The target is uracil-DNA glycosylase from Helcococcus, a repair enzyme that removes uracil from DNA. Its site is a strand flanked by loops and helices, which a 66-residue minibinder meets mainly with its first helix and second strand.

Target sequence: MIGNEWDIVLKDIFDSEEFNIFMNNIYMDYENFDVYPKREDIFKAFELTDYSDVKIVILGQDPYHQRGQANGLAFSVNKGVKMPPSLRNIFKEIKEDLGIVNTNTDLTNWANQGILLLNTVLTVKDSKPKSYANTYWNKFTDKVISRVSKKGNIIFLLWGNDAINKSRLICENNYILTSTHPSPLSAYRGFLGCRHFSKANNILVDLNKDIIDWSTNENNN

Starting binder: MIVIVDILHSKLHDVLTRLPDGFVVELPPTGKPGIVRLIFYVPGDNRREIERSLRDLERVLRDVYR

Predicted structure:
Amino acid sequence: MIGNEWDIVLKDIFDSEEFNIFMNNIYMDYENFDVYPKREDIFKAFELTDYSDVKIVILGQDPYHQRGQANGLAFSVNKGVKMPPSLRNIFKEIKEDLGIVNTNTDLTNWANQGILLLNTVLTVKDSKPKSYANTYWNKFTDKVISRVSKKGNIIFLLWGNDAINKSRLICENNYILTSTHPSPLSAYRGFLGCRHFSKANNILVDLNKDIIDWSTNENNN
Amino acid sequence: MIVIVDILHSKLHDVLTRLPDGFVVELPPTGKPGIVRLIFYVPGDNRREIERSLRDLERVLRDVYR
Repeated sequence: MIGNEWDIVLKDIFDSEEFNIFMNNIYMDYENFDVYPKREDIFKAFELTDYSDVKIVILGQDPYHQRGQANGLAFSVNKGVKMPPSLRNIFKEIKEDLGIVNTNTDLTNWANQGILLLNTVLTVKDSKPKSYANTYWNKFTDKVISRVSKKGNIIFLLWGNDAINKSRLICENNYILTSTHPSPLSAYRGFLGCRHFSKANNILVDLNKDIIDWSTNENNN
Repeated sequence: MIVIVDILHSKLHDVLTRLPDGFVVELPPTGKPGIVRLIFYVPGDNRREIERSLRDLERVLRDVYR
């Protein structure tokens, strides 16, 4: 299904009748509607961040719903796409927290370092935000969150009420950092000033793990 | 200002979802089964605002454990 350790960890889900019926309906919708991200990018977060490599989980809601935006990673858009407002506030906080200036909106470099950029809903119909909310996607991603938390010593960044509600799925031997959502409507009420990026790296040091380079600049190798 | 409280893991979701905006929370593991540690970063730019935020936090904790 994914082509990595997720195929083992999620085997019972990928082999289940419920998942396969749901995915068949999703694939039919790709034929009948404009659905985002591109079909090949639905599971991009899992392709880039293997199960054993997960250090940090950042939860998003559903994909960007305008053509050309969504690329399969929460908050991310491909380089050259107009920076979404929430990502602008994320980069603002990184600059204030760590002094790093980010201009590349593609968050692939974060995913390659063990950050699972997980939307809780993995598809969206063109111009119809939340069009797949409260579907099997939520059951699927709830199971992913729960199983990742069973590894222990995972850092969950939960921004905003929808993400914070997922705390019910997280086992006690993990780290949870909460704030308001980075949306311009809420960021000034907690997200700006939260310092989650330096705090996550301090936790990784305490765990004897490599820290995150929060720069989005592309590095060879 | 920080506040540190140990709570039952079973109460965690109720506490986190009742907090007003502005709180930043960290939950390091405790190593004690069923117990989580909450580290609250209390919002406020002056004494009055901080005291209001602390009363809000106290109310949330009291309501969850009533």

Every structure here, like every gain, loss or unchanged result, is a computational estimate rather than a measurement. Each variant is made from and compared with the current lead, initially the starting binder.

## Variant 1

Problem: In the binder, His9 hydrogen-bonds to the target's Ile170 backbone and touches its Glu172, Leu16 grazes target Ile164 and Ser167, and Tyr41 rests against target Lys199. What does H9Y/L16K/Y41E do?

Solution: It is predicted to weaken binding greatly. No reliable placement emerges, and the three replacements' effects cannot be separated.

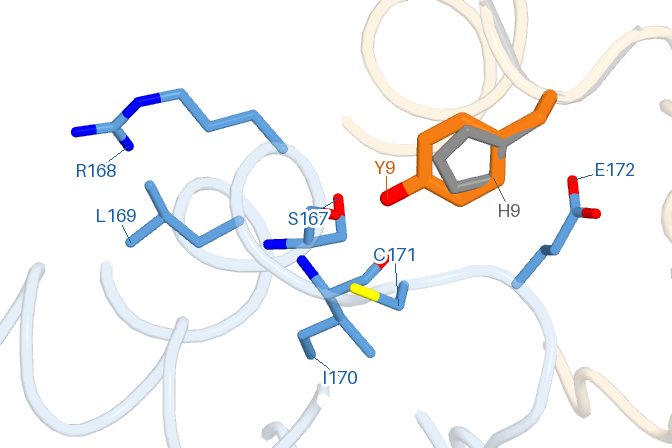
H9Y on the lead's pose near target Ile170 and Glu172, with the old side chain gray, the new orange and target residues blue. These views use one predicted model apiece and draw its polar contacts as dashes; the discussion ignores those that don't recur across predictions.

## Variant 2

Problem: Binder Glu26 touches target Leu177 and forms a salt bridge with target Lys199, while binder Leu27 lies against target Ile176, their backbones hydrogen-bonded. How does L16H/E26R/L27K, which also alters the binder's lightly engaged Leu16, fare?

Solution: The calculation strongly disfavors it and finds no dependable pose. Arginine may repel target Lys199, though no replacement is isolated.

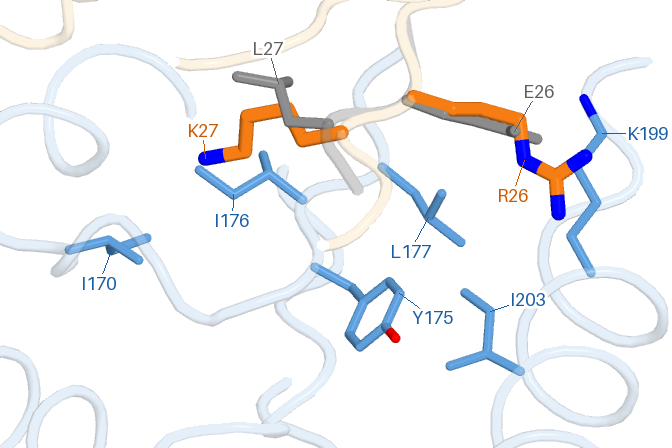
L27K and E26R on the lead's pose, near target Ile176, Leu177 and Lys199.

## Variant 3

Problem: What happens when H9D alone replaces the binder histidine contacting target Ile170 and Glu172?

Solution: The variant is predicted to bind more weakly, and its placement is uncertain. Aspartate probably loses the hydrogen bond and repels target Glu172.

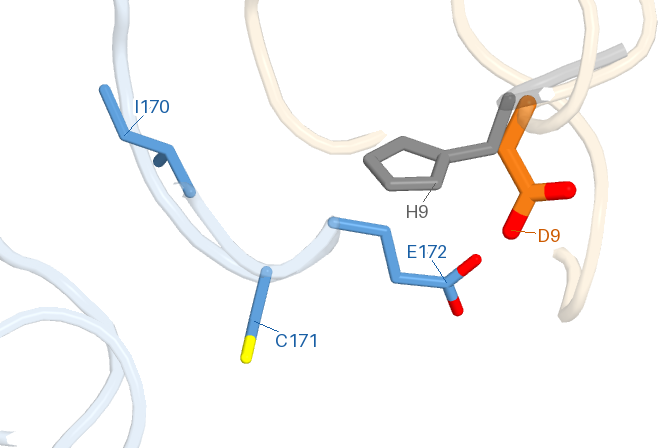
H9D beside target Ile170, Cys171 and Glu172.

## Variant 4

Problem: Binder Val25, in the second strand, hydrogen-bonds through its backbone to target Thr178. What does V25W do?

Solution: It is far inferior by the score, without a trustworthy pose. The bulky indole may keep the two strands from pairing.

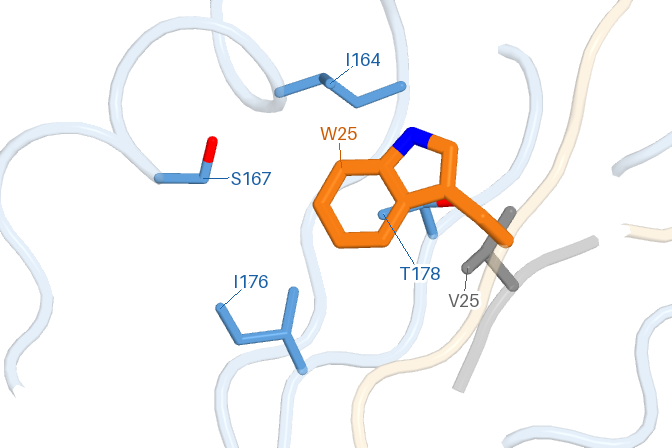
V25W near target Ile164, Ser167, Ile176 and Thr178.

## Variant 5

Problem: H9E puts a longer acid where binder His9 meets target Ile170 and Glu172. How does it compare with the current lead?

Solution: The calculation disfavors it. No clear binding mode appears; as with aspartate, negative charge beside target Glu172 is a plausible cause.

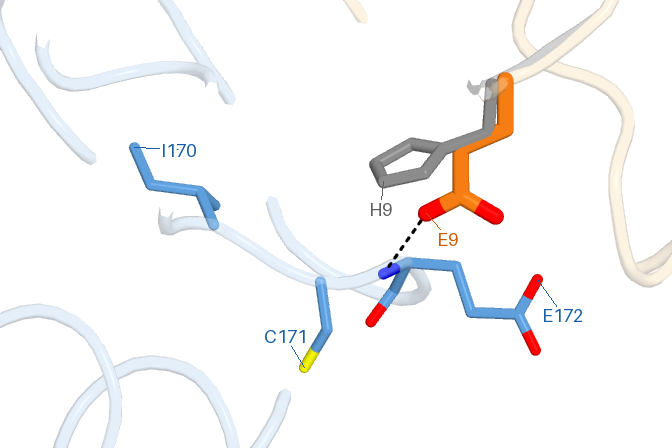
H9E beside target Ile170, Cys171 and Glu172.

## Variant 6

Problem: Binder Leu16 brushes target Ile164 and Ser167, while the binder's Gly34 backbone hydrogen-bonds to target Glu172, which binder Val36 also touches. What follows from L16P/G34L/V36I?

Solution: Predicted binding is much weaker, with the pose unresolved. Proline may disrupt the helix, or leucine strain a loop shaped around glycine, but neither is tested alone.

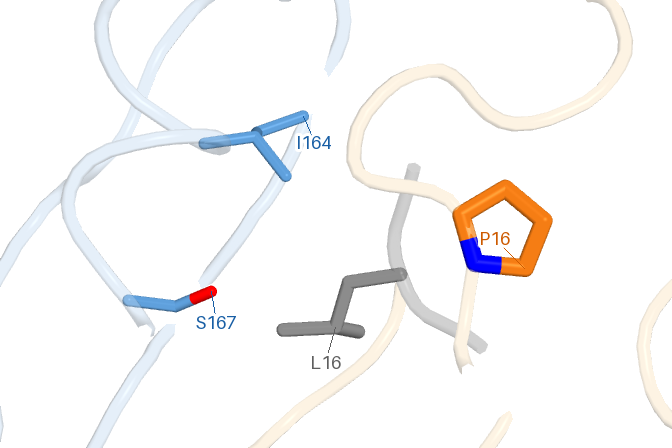
L16P on the lead's pose, near target Ile164 and Ser167.

## Variant 7

Problem: Binder His9 contacts target Ile170 and Glu172. In the binder's loops, Asp21 touches target Thr180 and forms a salt bridge with target Arg189, and Lys32 grazes target Glu172. What does H9F/D21S/K32I do?

Solution: It is predicted to bind more tightly and becomes the current lead. Phe9 lies against target Cys171 and Glu172, Ser21 hydrogen-bonds to target Arg189, and Ile32 remains peripheral. Binder Val24 gains contact with target Ser179, while binder Gly22 and Tyr41 lose target Arg189 and Lys199, respectively. The uncharged phenyl ring may suit the target loop, but credit belongs to the set.

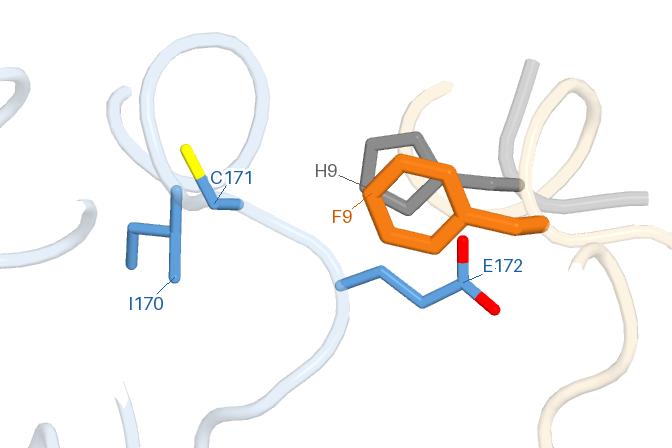
H9F beside target Ile170, Cys171 and Glu172.

## Variant 8

Problem: Binder Phe9 rests on target Cys171 and Glu172. What is the effect of F9L?

Solution: Leucine is inferior by the score. The binder sits differently and Leu9 makes no lasting contact, suggesting that the flat ring offers more than hydrophobicity.

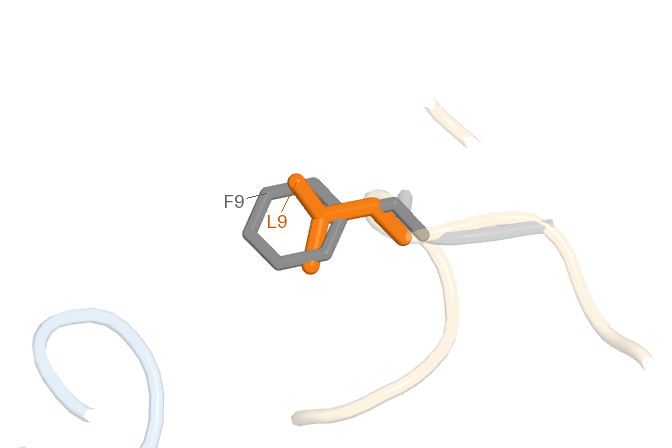
F9L, with the lead laid onto the variant's pose and no target residue near enough to draw.

## Variant 9

Problem: Binder Val24 nestles against target Ser179, Gly190 and Cys194. How does V24A fare?

Solution: It is predicted to weaken binding. Ala24 merely brushes target Thr178, its methyl group probably too small for the space valine fills.

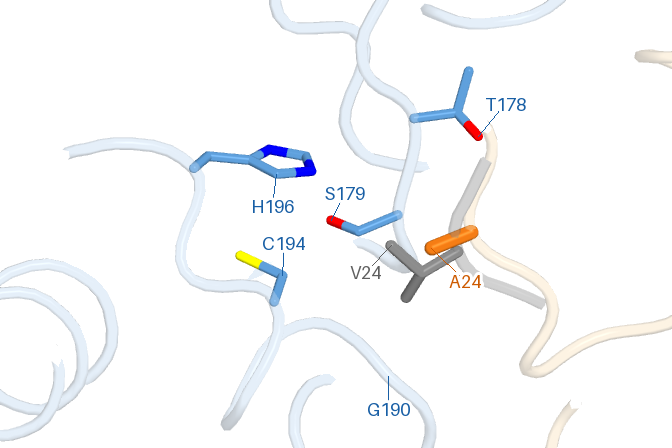
V24A near target Thr178, Ser179, Gly190 and Cys194.

## Variant 10

Problem: Binder Leu12 grazes target Ile176, binder Leu16 skims target Ile164, Ser167 and Thr178, and binder Glu26 pairs with target Lys199. What does L12E/L16Q/E26W do?

Solution: It is heavily disfavored by the calculation and cannot be placed reliably. Losing the salt bridge could contribute, as could polar groups disturbing the helix's packing.

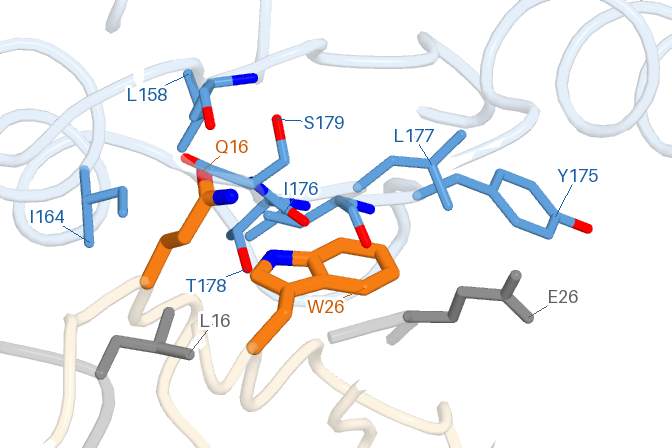
E26W and L16Q on the lead's pose, near target Ile164, Leu177 and Thr178.

## Variant 11

Problem: Binder His13 touches target Asn165 and Arg168, binder Val24 meets target Ser179, Gly190 and Cys194, and binder Pro29 rests on target Tyr175. What about H13D/V24S/P29L?

Solution: This variant is predicted to bind far more weakly. No convincing complex emerges, and with three packing positions altered together, the cause stays open.

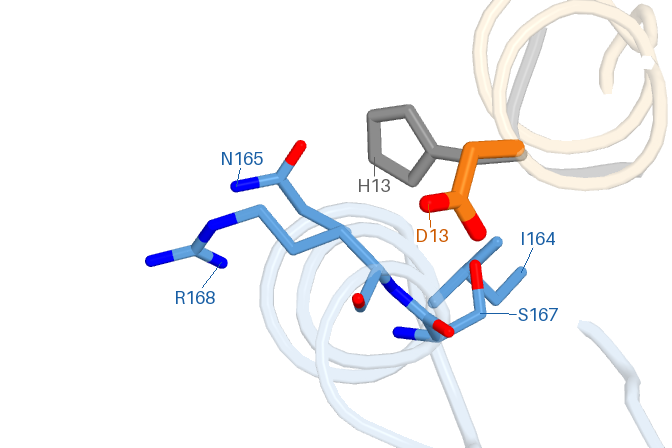
H13D on the lead's pose, near target Asn165, Ser167 and Arg168.

## Variant 12

Problem: Binder Pro28, in the second strand, only skims target Tyr175. What does P28T do?

Solution: The calculation strongly favors it, and it joins the current lead. Thr28 now sits against target Tyr175. Threonine's branched side chain and freer backbone probably suit a strand better than proline's ring.

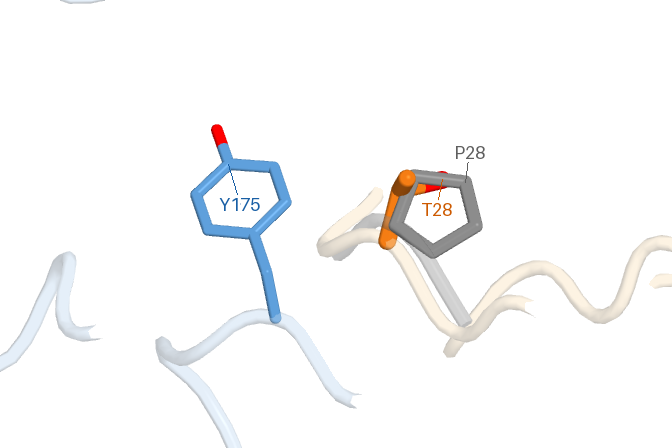
P28T beside target Tyr175.

## Variant 13

Problem: Binder Pro33, in a loop, scarcely reaches target Glu172. What does P33K do?

Solution: Predicted binding is essentially unchanged, so the lead keeps proline. Lys33 also just grazes Glu172 and forms no salt bridge, perhaps because it stays largely in solvent.

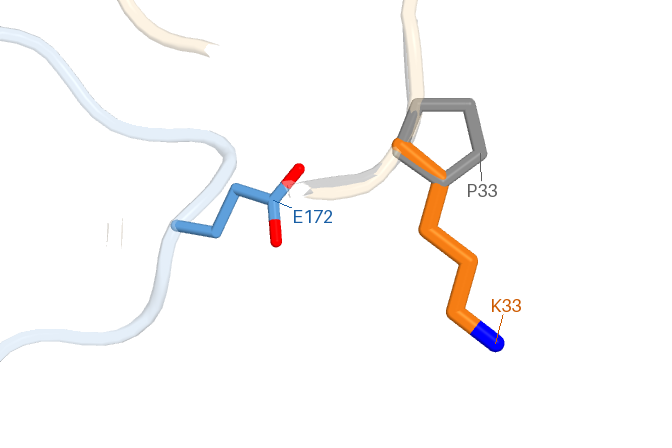
P33K near target Glu172.

## Variant 14

Problem: Binder Leu27 contacts target Ile176 through both packing and backbone pairing. How does L27K fare alone?

Solution: It is superior by the score and is carried forward. Lys27 keeps both interactions and adds hydrogen bonds to the backbones of target Glu172 and Asn174. Binder His13 gains a hydrogen bond to the target's Arg168 backbone, while binder Pro29 loses contact with target Asn174. Lysine's hydrocarbon stem likely stands in for leucine while its amine reaches the loop's carbonyls. This points to the other replacements in Variant 2, although the lead has since changed.

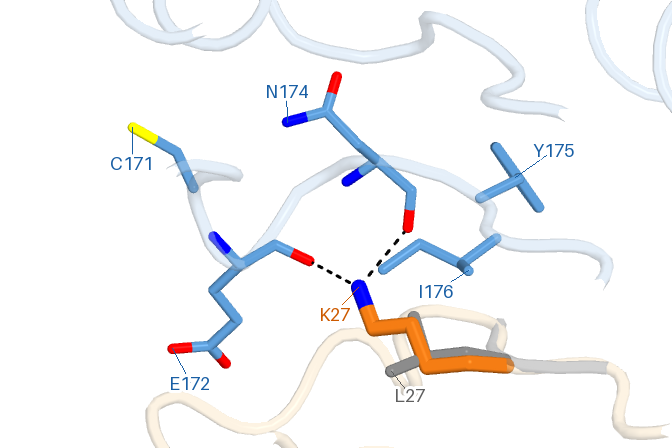
L27K near target Glu172, Asn174 and Ile176.

## Variant 15

Problem: Binder Glu26 touches target Leu177 and forms a salt bridge with target Lys199. What does shortening it with E26D do?

Solution: The two are about level by the score, and glutamate stays. Asp26 keeps these contacts, and binder Thr17 gains one with target Asn165. Lysine's flexibility probably accommodates either acid.

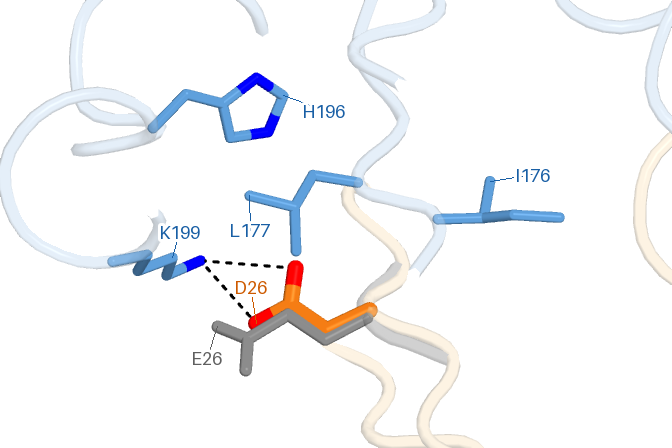
E26D near target Leu177 and Lys199.

## Variant 16

Problem: E26Q exchanges the binder's acid beside target Leu177 and Lys199 for an amide of similar size. What results?

Solution: It is predicted to weaken binding sharply. The pose changes, and Gln26 touches target Tyr175 instead. Alongside E26D, this suggests that charge matters more than length here.

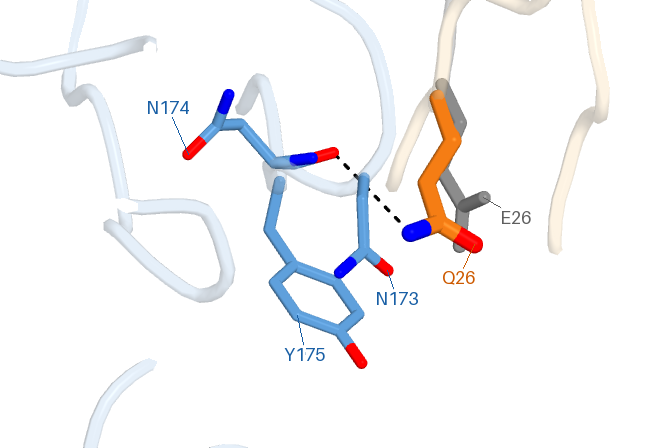
E26Q, with the lead laid onto the variant's pose, near target Asn173, Asn174 and Tyr175.

## What the target wants

The best design is Variant 14, carrying H9F/D21S/L27K/P28T/K32I. Its interface is modelled with confidence, and it is predicted to bind far more tightly than the starting binder.

Final binder: MIVIVDILFSKLHDVLTRLPSGFVVEKTPTGIPGIVRLIFYVPGDNRREIERSLRDLERVLRDVYR

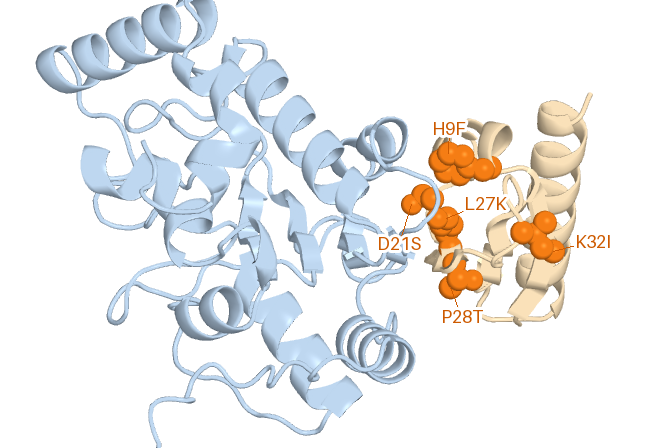
The final complex, with the target pale blue, the binder pale orange and side chains that differ from the start as orange spheres.

The predictions favor a binder strand whose backbone, at positions 25 and 27, pairs with target Thr178 and Ile176. Along that strand they prefer valine over alanine at 24 against target Ser179, Gly190 and Cys194, a compact valine at 25, either acid at 26 for target Lys199, lysine at 27 to reach the target loop's backbone, and threonine at 28 against target Tyr175.

On the binder's helix they favor phenylalanine at 9 against target Cys171 and Glu172, with His13 engaging target Asn165, Ser167 and Arg168. Binder Ser21, Pro29, Gly34 and Tyr41 add flanking contacts, though their individual value, like that of His13, is untested.

In the binder, the calculations disfavor an acid or leucine at 9, tryptophan at 25 and loss of negative charge at 26. Every variant replacing binder Leu16 with a polar residue or proline is also strongly disfavored, but always alongside other replacements, so keeping that leucine is only a precaution.